The binder covers a surface of the bacterial transcriptional regulator MraZ where strands, loops and helices meet, mixing nonpolar side chains with charged and polar groups.

Target sequence: MAGLLGFYQRSLDDKGRLVLPPELRNRLDPQVVMSRWYDNSLALFREAEYSRFAASLHRLGSSDPKIRTARREIFGGACLVGIDAQGRMSVPERLLEGVLMDREKDRDLVLLGDWNKVLIHSGLRYTDMARKDQVNLDEALSSVEMSAREGLPPEDNEEEIVTVSG

The starting design is an 80-residue minibinder with two helices: SDYSKLSKAEQRAFLKYLEKAMKKFNAALEKAYEKYLKKHAKMPKSEQDAYKAKFLKVLKVFQKNEAAIYEAMFDLFALL

In silico complex, binder last:
């Protein structure tokens, strides 16, 4: 299956529909599973990938309250959503309530390719969340490039820019 | 400044600027993904899962720090 990649901004219309970017739509099925996800987001899955995720979650059993909660939120809220010829899909109101900070004012969404799923965040929440997370970039890049790459170090300019020395 | 203090129009303009700014990173990710696919397909099956895991770690870093990565890439272009 093709990897889902990239960062996109889209707006909901008055009817709770959004148009997927072609780069994501062309790698999705005509129907997708939409589910609640971490950090007040939604996830879009190809059906096969959702089935594998659901099987993995099911195998964990139900003795852990956190697993029971995750099952209830993810499986109980999941639905099959069609993507039309223009790449438009409807987001059920009950799922929007968990994502948006203000249903009338918060219509701008961020879509992220996350390899086997698309994440959908409120633009308001995402901008605040992304700002809080920036502190760890240097450590993350250094760890990934040193531990597993074909030996290419990071560029000095990228490290200076990422540290935001002023 | 506090994002919530921006008008609705200013918030939308900021998000469009952020998406426009990330367009170069999206293109770079697609190029890296094409190279990954070619190399992964030619690898022995015993090595394919480890190589995929390396690529996914790089993807995860880009996703967590897209604004900082964009600023670094933009400043690099300005220096060249």
């Amino acid at each position: 299956m093709a990897g889902l990649l990239g960062f996109y901004q889209r707006s909901l219309d008055d009817k709770g529909r959004l148009v997927l970017p072609p780069e994501l739509r062309n790698r999705l099925d005509p129907q997708v599973v939409m589910s609640r996800w971490y950090d007040n987001s939604l996830a879009l899955f190809r059906e096969a990938e959702y089935s594998r995720f659901a099987a993995s979650l099911h195998r964990l059993g139900s003795s852990d309250p956190k697993i029971r909660t995750a099952r209830r939120e993810i499986f109980g809220g999941a639905c099959l959503v069609g993507i039309d010829a223009q790449g438009r899909m409807s987001v059920p109101e009950r799922l929007l309530e968990g994502v948006l900070m203000d249903r009338e004012k918060d219509r701008d969404l961020v879509l992220l390719g996350d390899w086997n799923k698309v994440l959908i965040h409120s633009g308001l929440r995402y901008t605040d969340m992304a700002r809080k997370d920036q502190v760890n970039l240097d450590e993350a890049l250094s760890s990934v490039e040193m531990s597993a790459r074909e030996g290419l170090p990071p560029e000095d300019n990228e490290e200076e820019i990422v540290t935001v020395s002023g | 400044s506090d994002y919530s203090k921006l008008s609705k129009a200013e918030q939308r303009a900021f998000l469009k600027y952020l998406e426009k700014a990330m367009k170069k990173f999206n293109a770079a990710l697609e190029k890296a993904y094409e190279k990954y696919l070619k190399k992964h397909a030619k690898m022995p099956k015993s090595e394919q899962d480890a190589y995929k895991a390396k690529f996914l770690k790089v993807l995860k870093v880009f996703q967590k720090n897209e604004a900082a990565i964009y600023e670094a890439m933009f400043d690099l272009f300005a220096l060249l």

All structures and binding changes described here are computational predictions, not experimental observations. Every substitution is in the binder, and each mutant is compared with the current lead, initially the starting design.

The first mutant combines phenylalanine 55 to lysine, lysine 57 to isoleucine, isoleucine 69 to valine and leucine 76 to valine. Predicted affinity decreases sharply, and no reliable complex emerges. Of these second-helix positions, only Phe55 has a steady contact beforehand, against target Trp115. A charge there plausibly hurts, though its effect is not isolated.

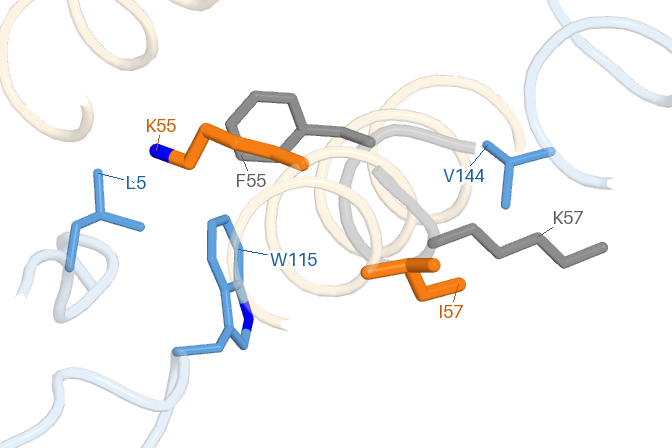
Phenylalanine 55 to lysine and lysine 57 to isoleucine on the earlier pose, with old side chains gray, new ones orange, and target Leu5, Trp115 and Val144 blue. Only one of the repeated predictions is pictured each time, with dashes for its possible hydrogen bonds; some don't hold up in repeat predictions, and the text doesn't count them.

With tyrosine 33 to methionine, in the first helix, predicted affinity decreases. Methionine still lies against target Gly3, Leu5 and Trp115, but loses tyrosine's hydrogen bond to the Gly3 backbone and its contact with target Arg27. Nonpolar bulk alone seems insufficient here.

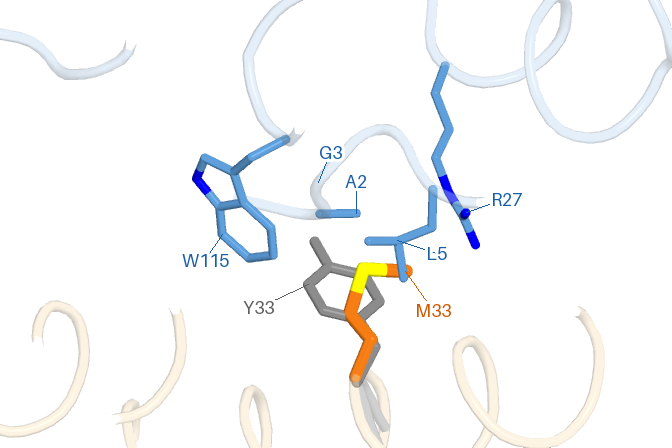
Tyrosine 33 to methionine, with target Ala2, Gly3, Leu5, Arg27 and Trp115.

Changing leucine 59 to methionine decreases predicted affinity. Leucine reaches from the second helix to target Leu5 and Trp115, whereas methionine only grazes Leu5. The branched side chain probably fills this space better than the flexible one.

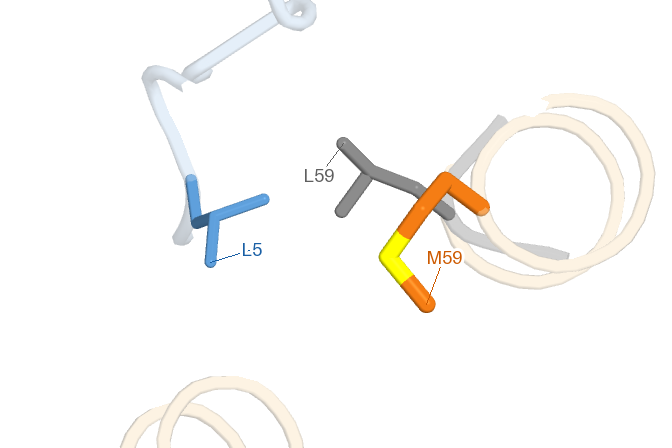
Leucine 59 to methionine, with target Leu5.

Tyrosine 36 to valine comes with valine 61 to tyrosine, and predicted affinity decreases greatly. In the current lead, Tyr36 brushes target Trp115 and Val61 rests on target Val144. The mutant cannot be placed reliably, so crowding by the new ring is only a possibility.

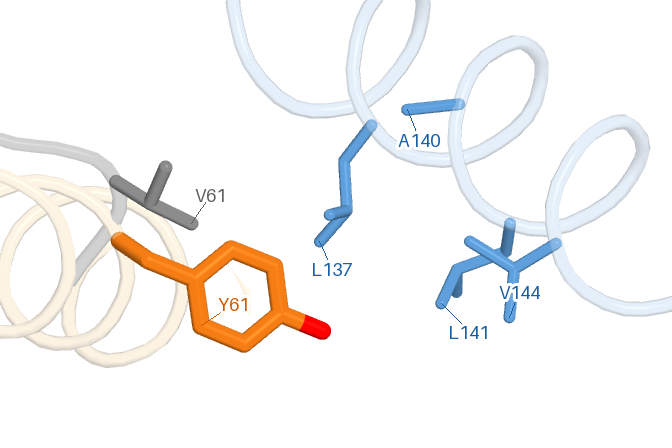
Valine 61 to tyrosine, with target Leu137, Ala140, Leu141 and Val144.

For glutamate 71 to valine, predicted affinity increases greatly, and this mutant becomes the current lead. The second-helix glutamate has no stable partner, while valine settles against Ala130 and Arg131 on a target helix. A small nonpolar group likely suits the alanine methyl and the arginine's hydrocarbon stem. The binder also shifts, and its Tyr3 gains a hydrogen bond to target Asp108.

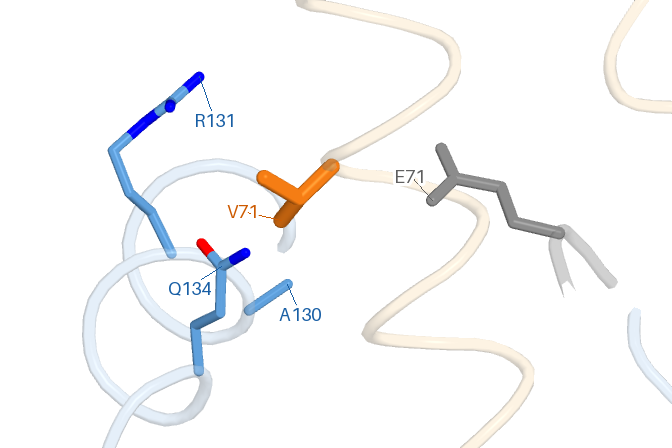
Glutamate 71 to valine, with target Ala130, Arg131 and Gln134.

Pairing leucine 18 to isoleucine with phenylalanine 74 to leucine increases predicted affinity, and both are carried forward. Binder Ile18 keeps target Gln9 but loses Phe7. Binder Leu74 meets target Thr127, where phenylalanine only skims Arg131, and the backbone of binder Ala67 gains a hydrogen bond to target Tyr126. The second helix may sit better, but neither substitution can be credited alone.

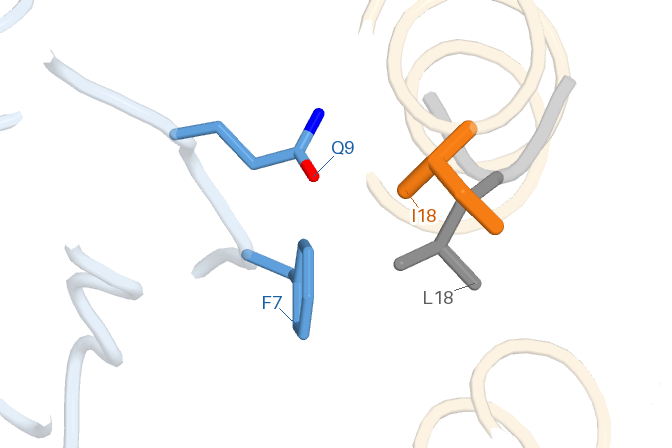
Leucine 18 to isoleucine, with target Phe7 and Gln9.

Glutamate 66 to phenylalanine leaves predicted affinity about the same and is not kept. The ring adds target Gly6 to the existing Phe7 contact, but the binder moves and its Ile18 leaves target Gln9, perhaps cancelling the gain.

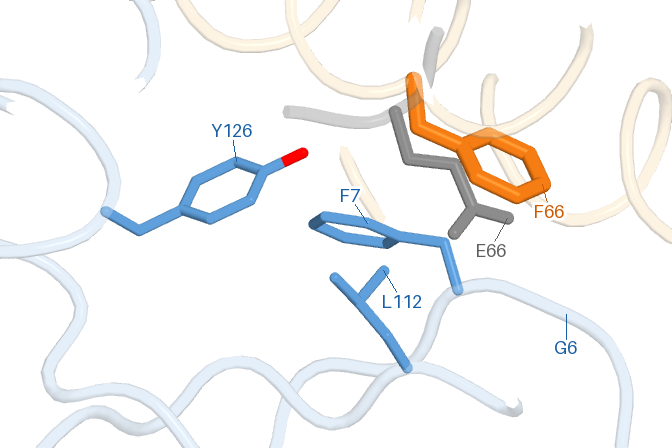
Glutamate 66 to phenylalanine, with target Gly6, Phe7, Leu112 and Tyr126.

The next mutant carries isoleucine 18 to leucine, tyrosine 33 to leucine, lysine 52 to glutamate and lysine 60 to glutamate. Predicted affinity decreases steeply. Binder position 33 loses its hydrogen bond to target Gly3, and position 60 its salt bridge to target Asp114. These losses may outweigh a new hydrogen bond from binder Glu52 to target Trp115 and the return of binder Leu18 to target Phe7.

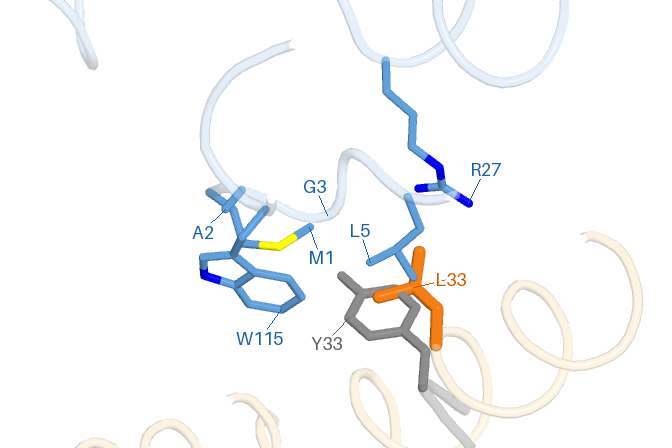
Tyrosine 33 to leucine, with target Gly3, Leu5, Arg27 and Trp115.

Serine 4 to isoleucine plus alanine 68 to tyrosine leaves predicted affinity essentially unchanged, so the current lead stands. Binder Ile4 makes fuller contact with target Leu124 than serine does, and Tyr68, unlike alanine, just reaches target Gln134. Both additions appear peripheral.

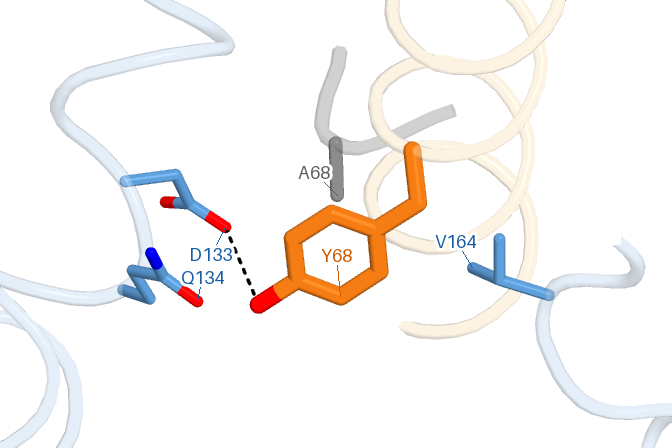
Alanine 68 to tyrosine, with target Asp133, Gln134 and Val164.

When tyrosine 3 to isoleucine accompanies lysine 57 to threonine, predicted affinity decreases sharply. Tyr3, in the binder's opening loop, hydrogen-bonds to target Asp108 and leans on target Leu124; isoleucine does neither. Position 57 has no lasting contact either way, making the lost tyrosine the likelier cause.

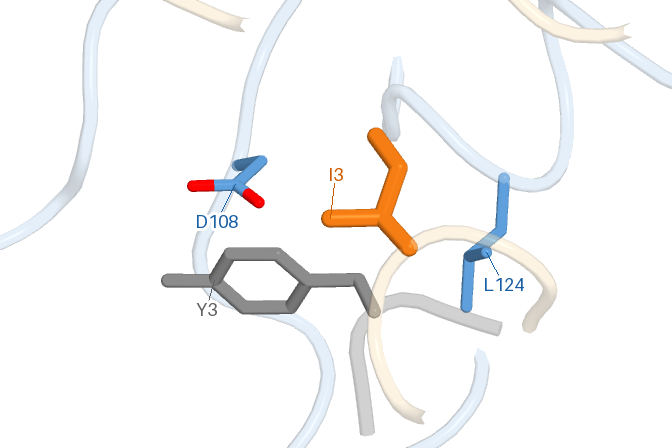
Tyrosine 3 to isoleucine, with target Asp108 and Leu124.

Another mutant joins tyrosine 33 to arginine, leucine 56 to phenylalanine, tyrosine 70 to phenylalanine and valine 71 to isoleucine. The decrease in predicted affinity is large. Binder Arg33 keeps a hydrogen bond to target Gly3 but brings its positive charge near target Arg27. The other three retain or extend their contacts, so repulsion is a reasonable suspect, although the binder also shifts and its Lys52 leaves target Trp115.

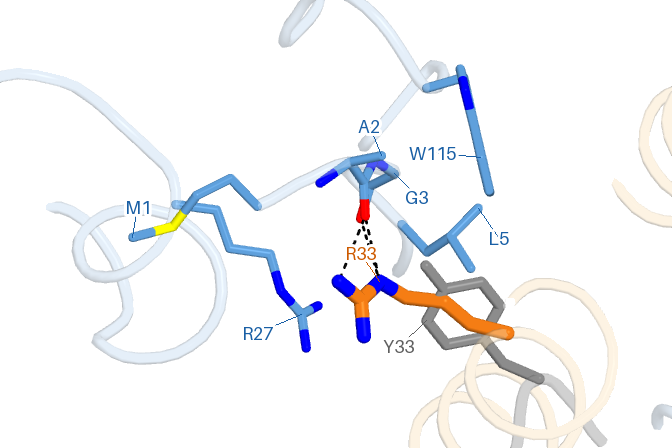
Tyrosine 33 to arginine, with target Ala2, Gly3, Arg27 and Trp115.

With asparagine 26 to glutamine and glutamine 63 to asparagine, predicted affinity decreases greatly, leaving no dependable binding geometry. In the current lead, Asn26 hydrogen-bonds to the target's Phe7 backbone, and Gln63 to its Gly113 backbone and Asp114. Both amides survive with altered reach, and the shorter one at 63 may miss its partners, though this pair cannot establish that.

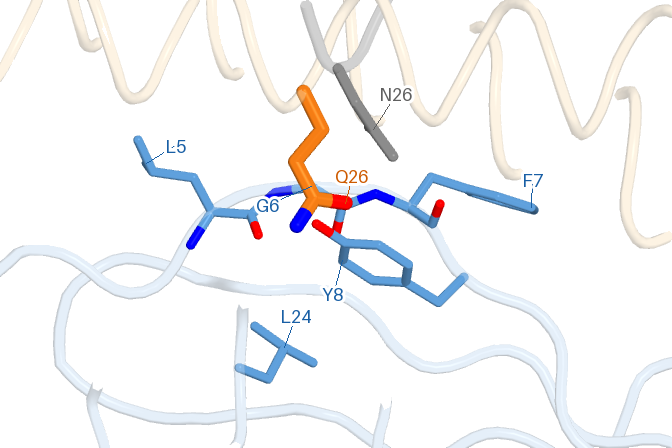
Asparagine 26 to glutamine on the earlier pose, with target Gly6, Phe7 and Tyr8.

Isoleucine 18 to leucine, phenylalanine 25 to alanine, glutamate 66 to phenylalanine and phenylalanine 77 to arginine come together next. Predicted affinity increases, and all four enter the current lead. Binder Leu18 now faces target Leu137 and Leu141 instead of Gln9, while binder Phe66 spans target Gly6, Phe7 and Leu112. At two previously unengaged positions, Ala25 meets target Val144 and Arg77 hydrogen-bonds to target Gln9.

The shifted binder also gains a salt bridge from its Lys24 to target Glu145, while its Tyr3 loses the bond to target Asp108. Less bulk at 25 may let the first helix settle against this nonpolar helical face. Since Phe66 alone changes little, the benefit seems to need one or more of its companions.

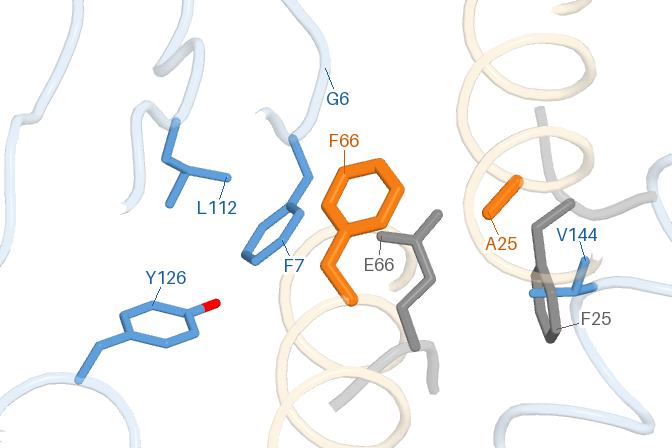
Glutamate 66 to phenylalanine and phenylalanine 25 to alanine, with target Gly6, Phe7, Leu112 and Val144.

After phenylalanine 66 to tyrosine, predicted affinity holds roughly steady, and phenylalanine stays. Both rings cover target Gly6, Phe7 and Leu112, suggesting that the hydroxyl is tolerated but adds little.

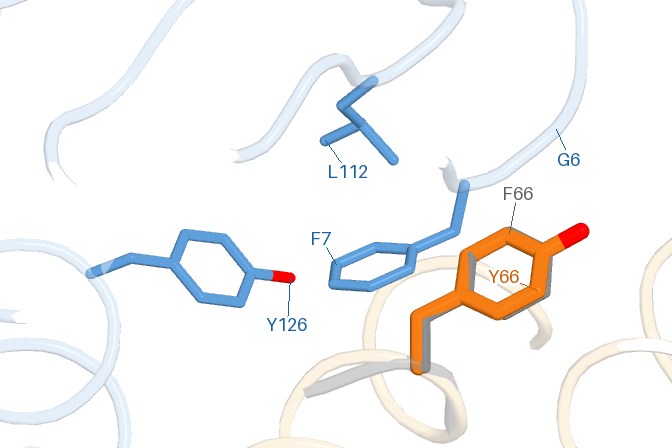
Phenylalanine 66 to tyrosine, with target Gly6, Phe7, Leu112 and Tyr126.

Asparagine 26 to glutamine with leucine 74 to phenylalanine gives about the same predicted affinity, and neither is kept. Binder Gln26 preserves the backbone hydrogen bond to target Phe7. Binder Phe74 adds target Gly123 and Leu124 to Thr127, while binder Phe66 loses target Leu112. Tolerance of Gln26 points toward position 63 in the earlier amide pair, although the surrounding design differs.

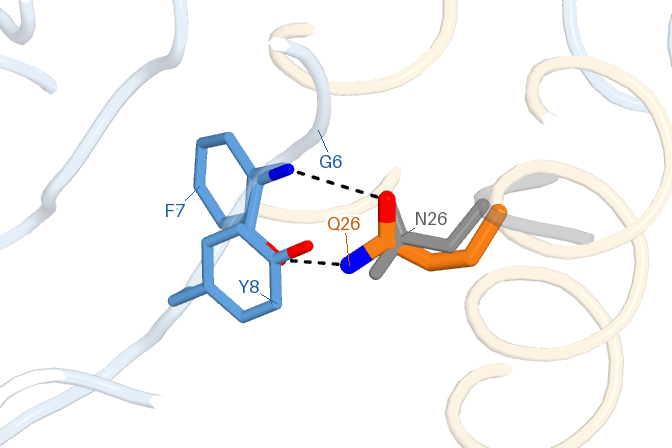
Asparagine 26 to glutamine, with target Gly6, Phe7 and Tyr8.

Combining lysine 24 to serine, lysine 52 to isoleucine, valine 58 to threonine and tyrosine 70 to threonine decreases predicted affinity. Binder Ser24 loses the salt bridge to target Glu145, and binder Thr70 keeps target Phe7 and Tyr126 but no longer reaches Gln9, Val110 or Gly123. Binder Ile52 stays on target Trp115, and position 58 slides from target Pro154 to Pro153. The shortened side chains at 24 and 70 are the likeliest causes.

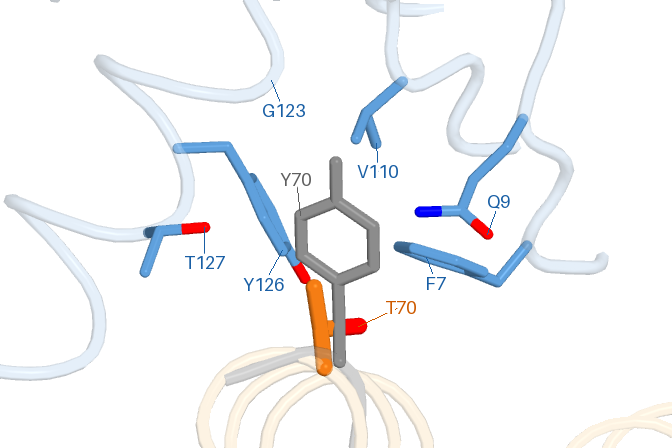
Tyrosine 70 to threonine, with target Phe7, Gln9, Val110, Gly123 and Tyr126.

For lysine 35 to phenylalanine with leucine 74 to phenylalanine, predicted affinity is about level, and the current lead remains. Binder position 35 trades a hydrogen bond to the target's Gly151 backbone for nonpolar contact with its Leu152 and Pro153, while binder Phe74 adds target Leu124. The exchanges appear to balance.

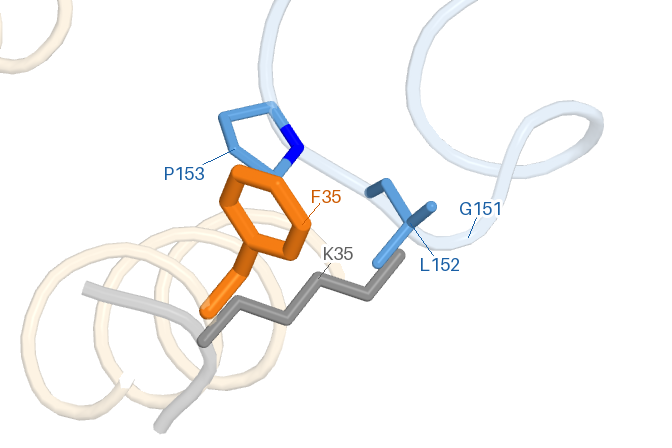
Lysine 35 to phenylalanine, with target Gly151, Leu152 and Pro153.

The best design overall differs from the start by Ala25, Phe66, Val71, Leu74 and Arg77. Its predicted affinity is far higher, and its interface is modelled with confidence.

Its sequence is: SDYSKLSKAEQRAFLKYLEKAMKKANAALEKAYEKYLKKHAKMPKSEQDAYKAKFLKVLKVFQKNFAAIYVAMLDLRALL

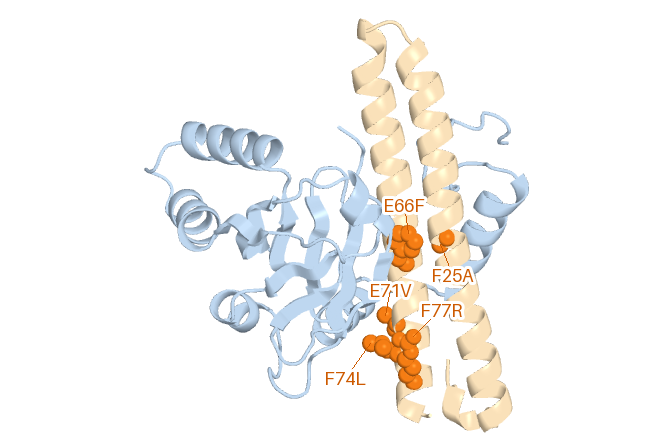
The whole final complex, with the target pale blue, the binder pale orange and side chains that differ from the start as orange spheres.

The predictions favor a binder that surrounds target Leu5 and Trp115 with nonpolar side chains, including Phe55 and Leu59, and uses Tyr33 to combine ring contact with a backbone hydrogen bond. Around target Phe7 and Gly113, they favor a large ring at binder position 70 and amides at 26 and 63 long enough to reach the backbone, with phenylalanine or tyrosine accepted at 66. Along the target's helices, compact nonpolar Val71 has the clearest support, while binder Leu18, Ala25 and Leu74 are supported only in combinations, as are the polar contacts of Lys24 and Arg77.

The same predictions argue against glutamate at 71, methionine at 59 and replacing Tyr33, whether that costs its hydrogen bond or puts positive charge near target Arg27. Combined substitutions also suggest avoiding charge at 55, bulk at 61, shorter side chains at 24, 63 and 70, and the removal of Tyr3 or Lys60 in poses where they engage the target's aspartates.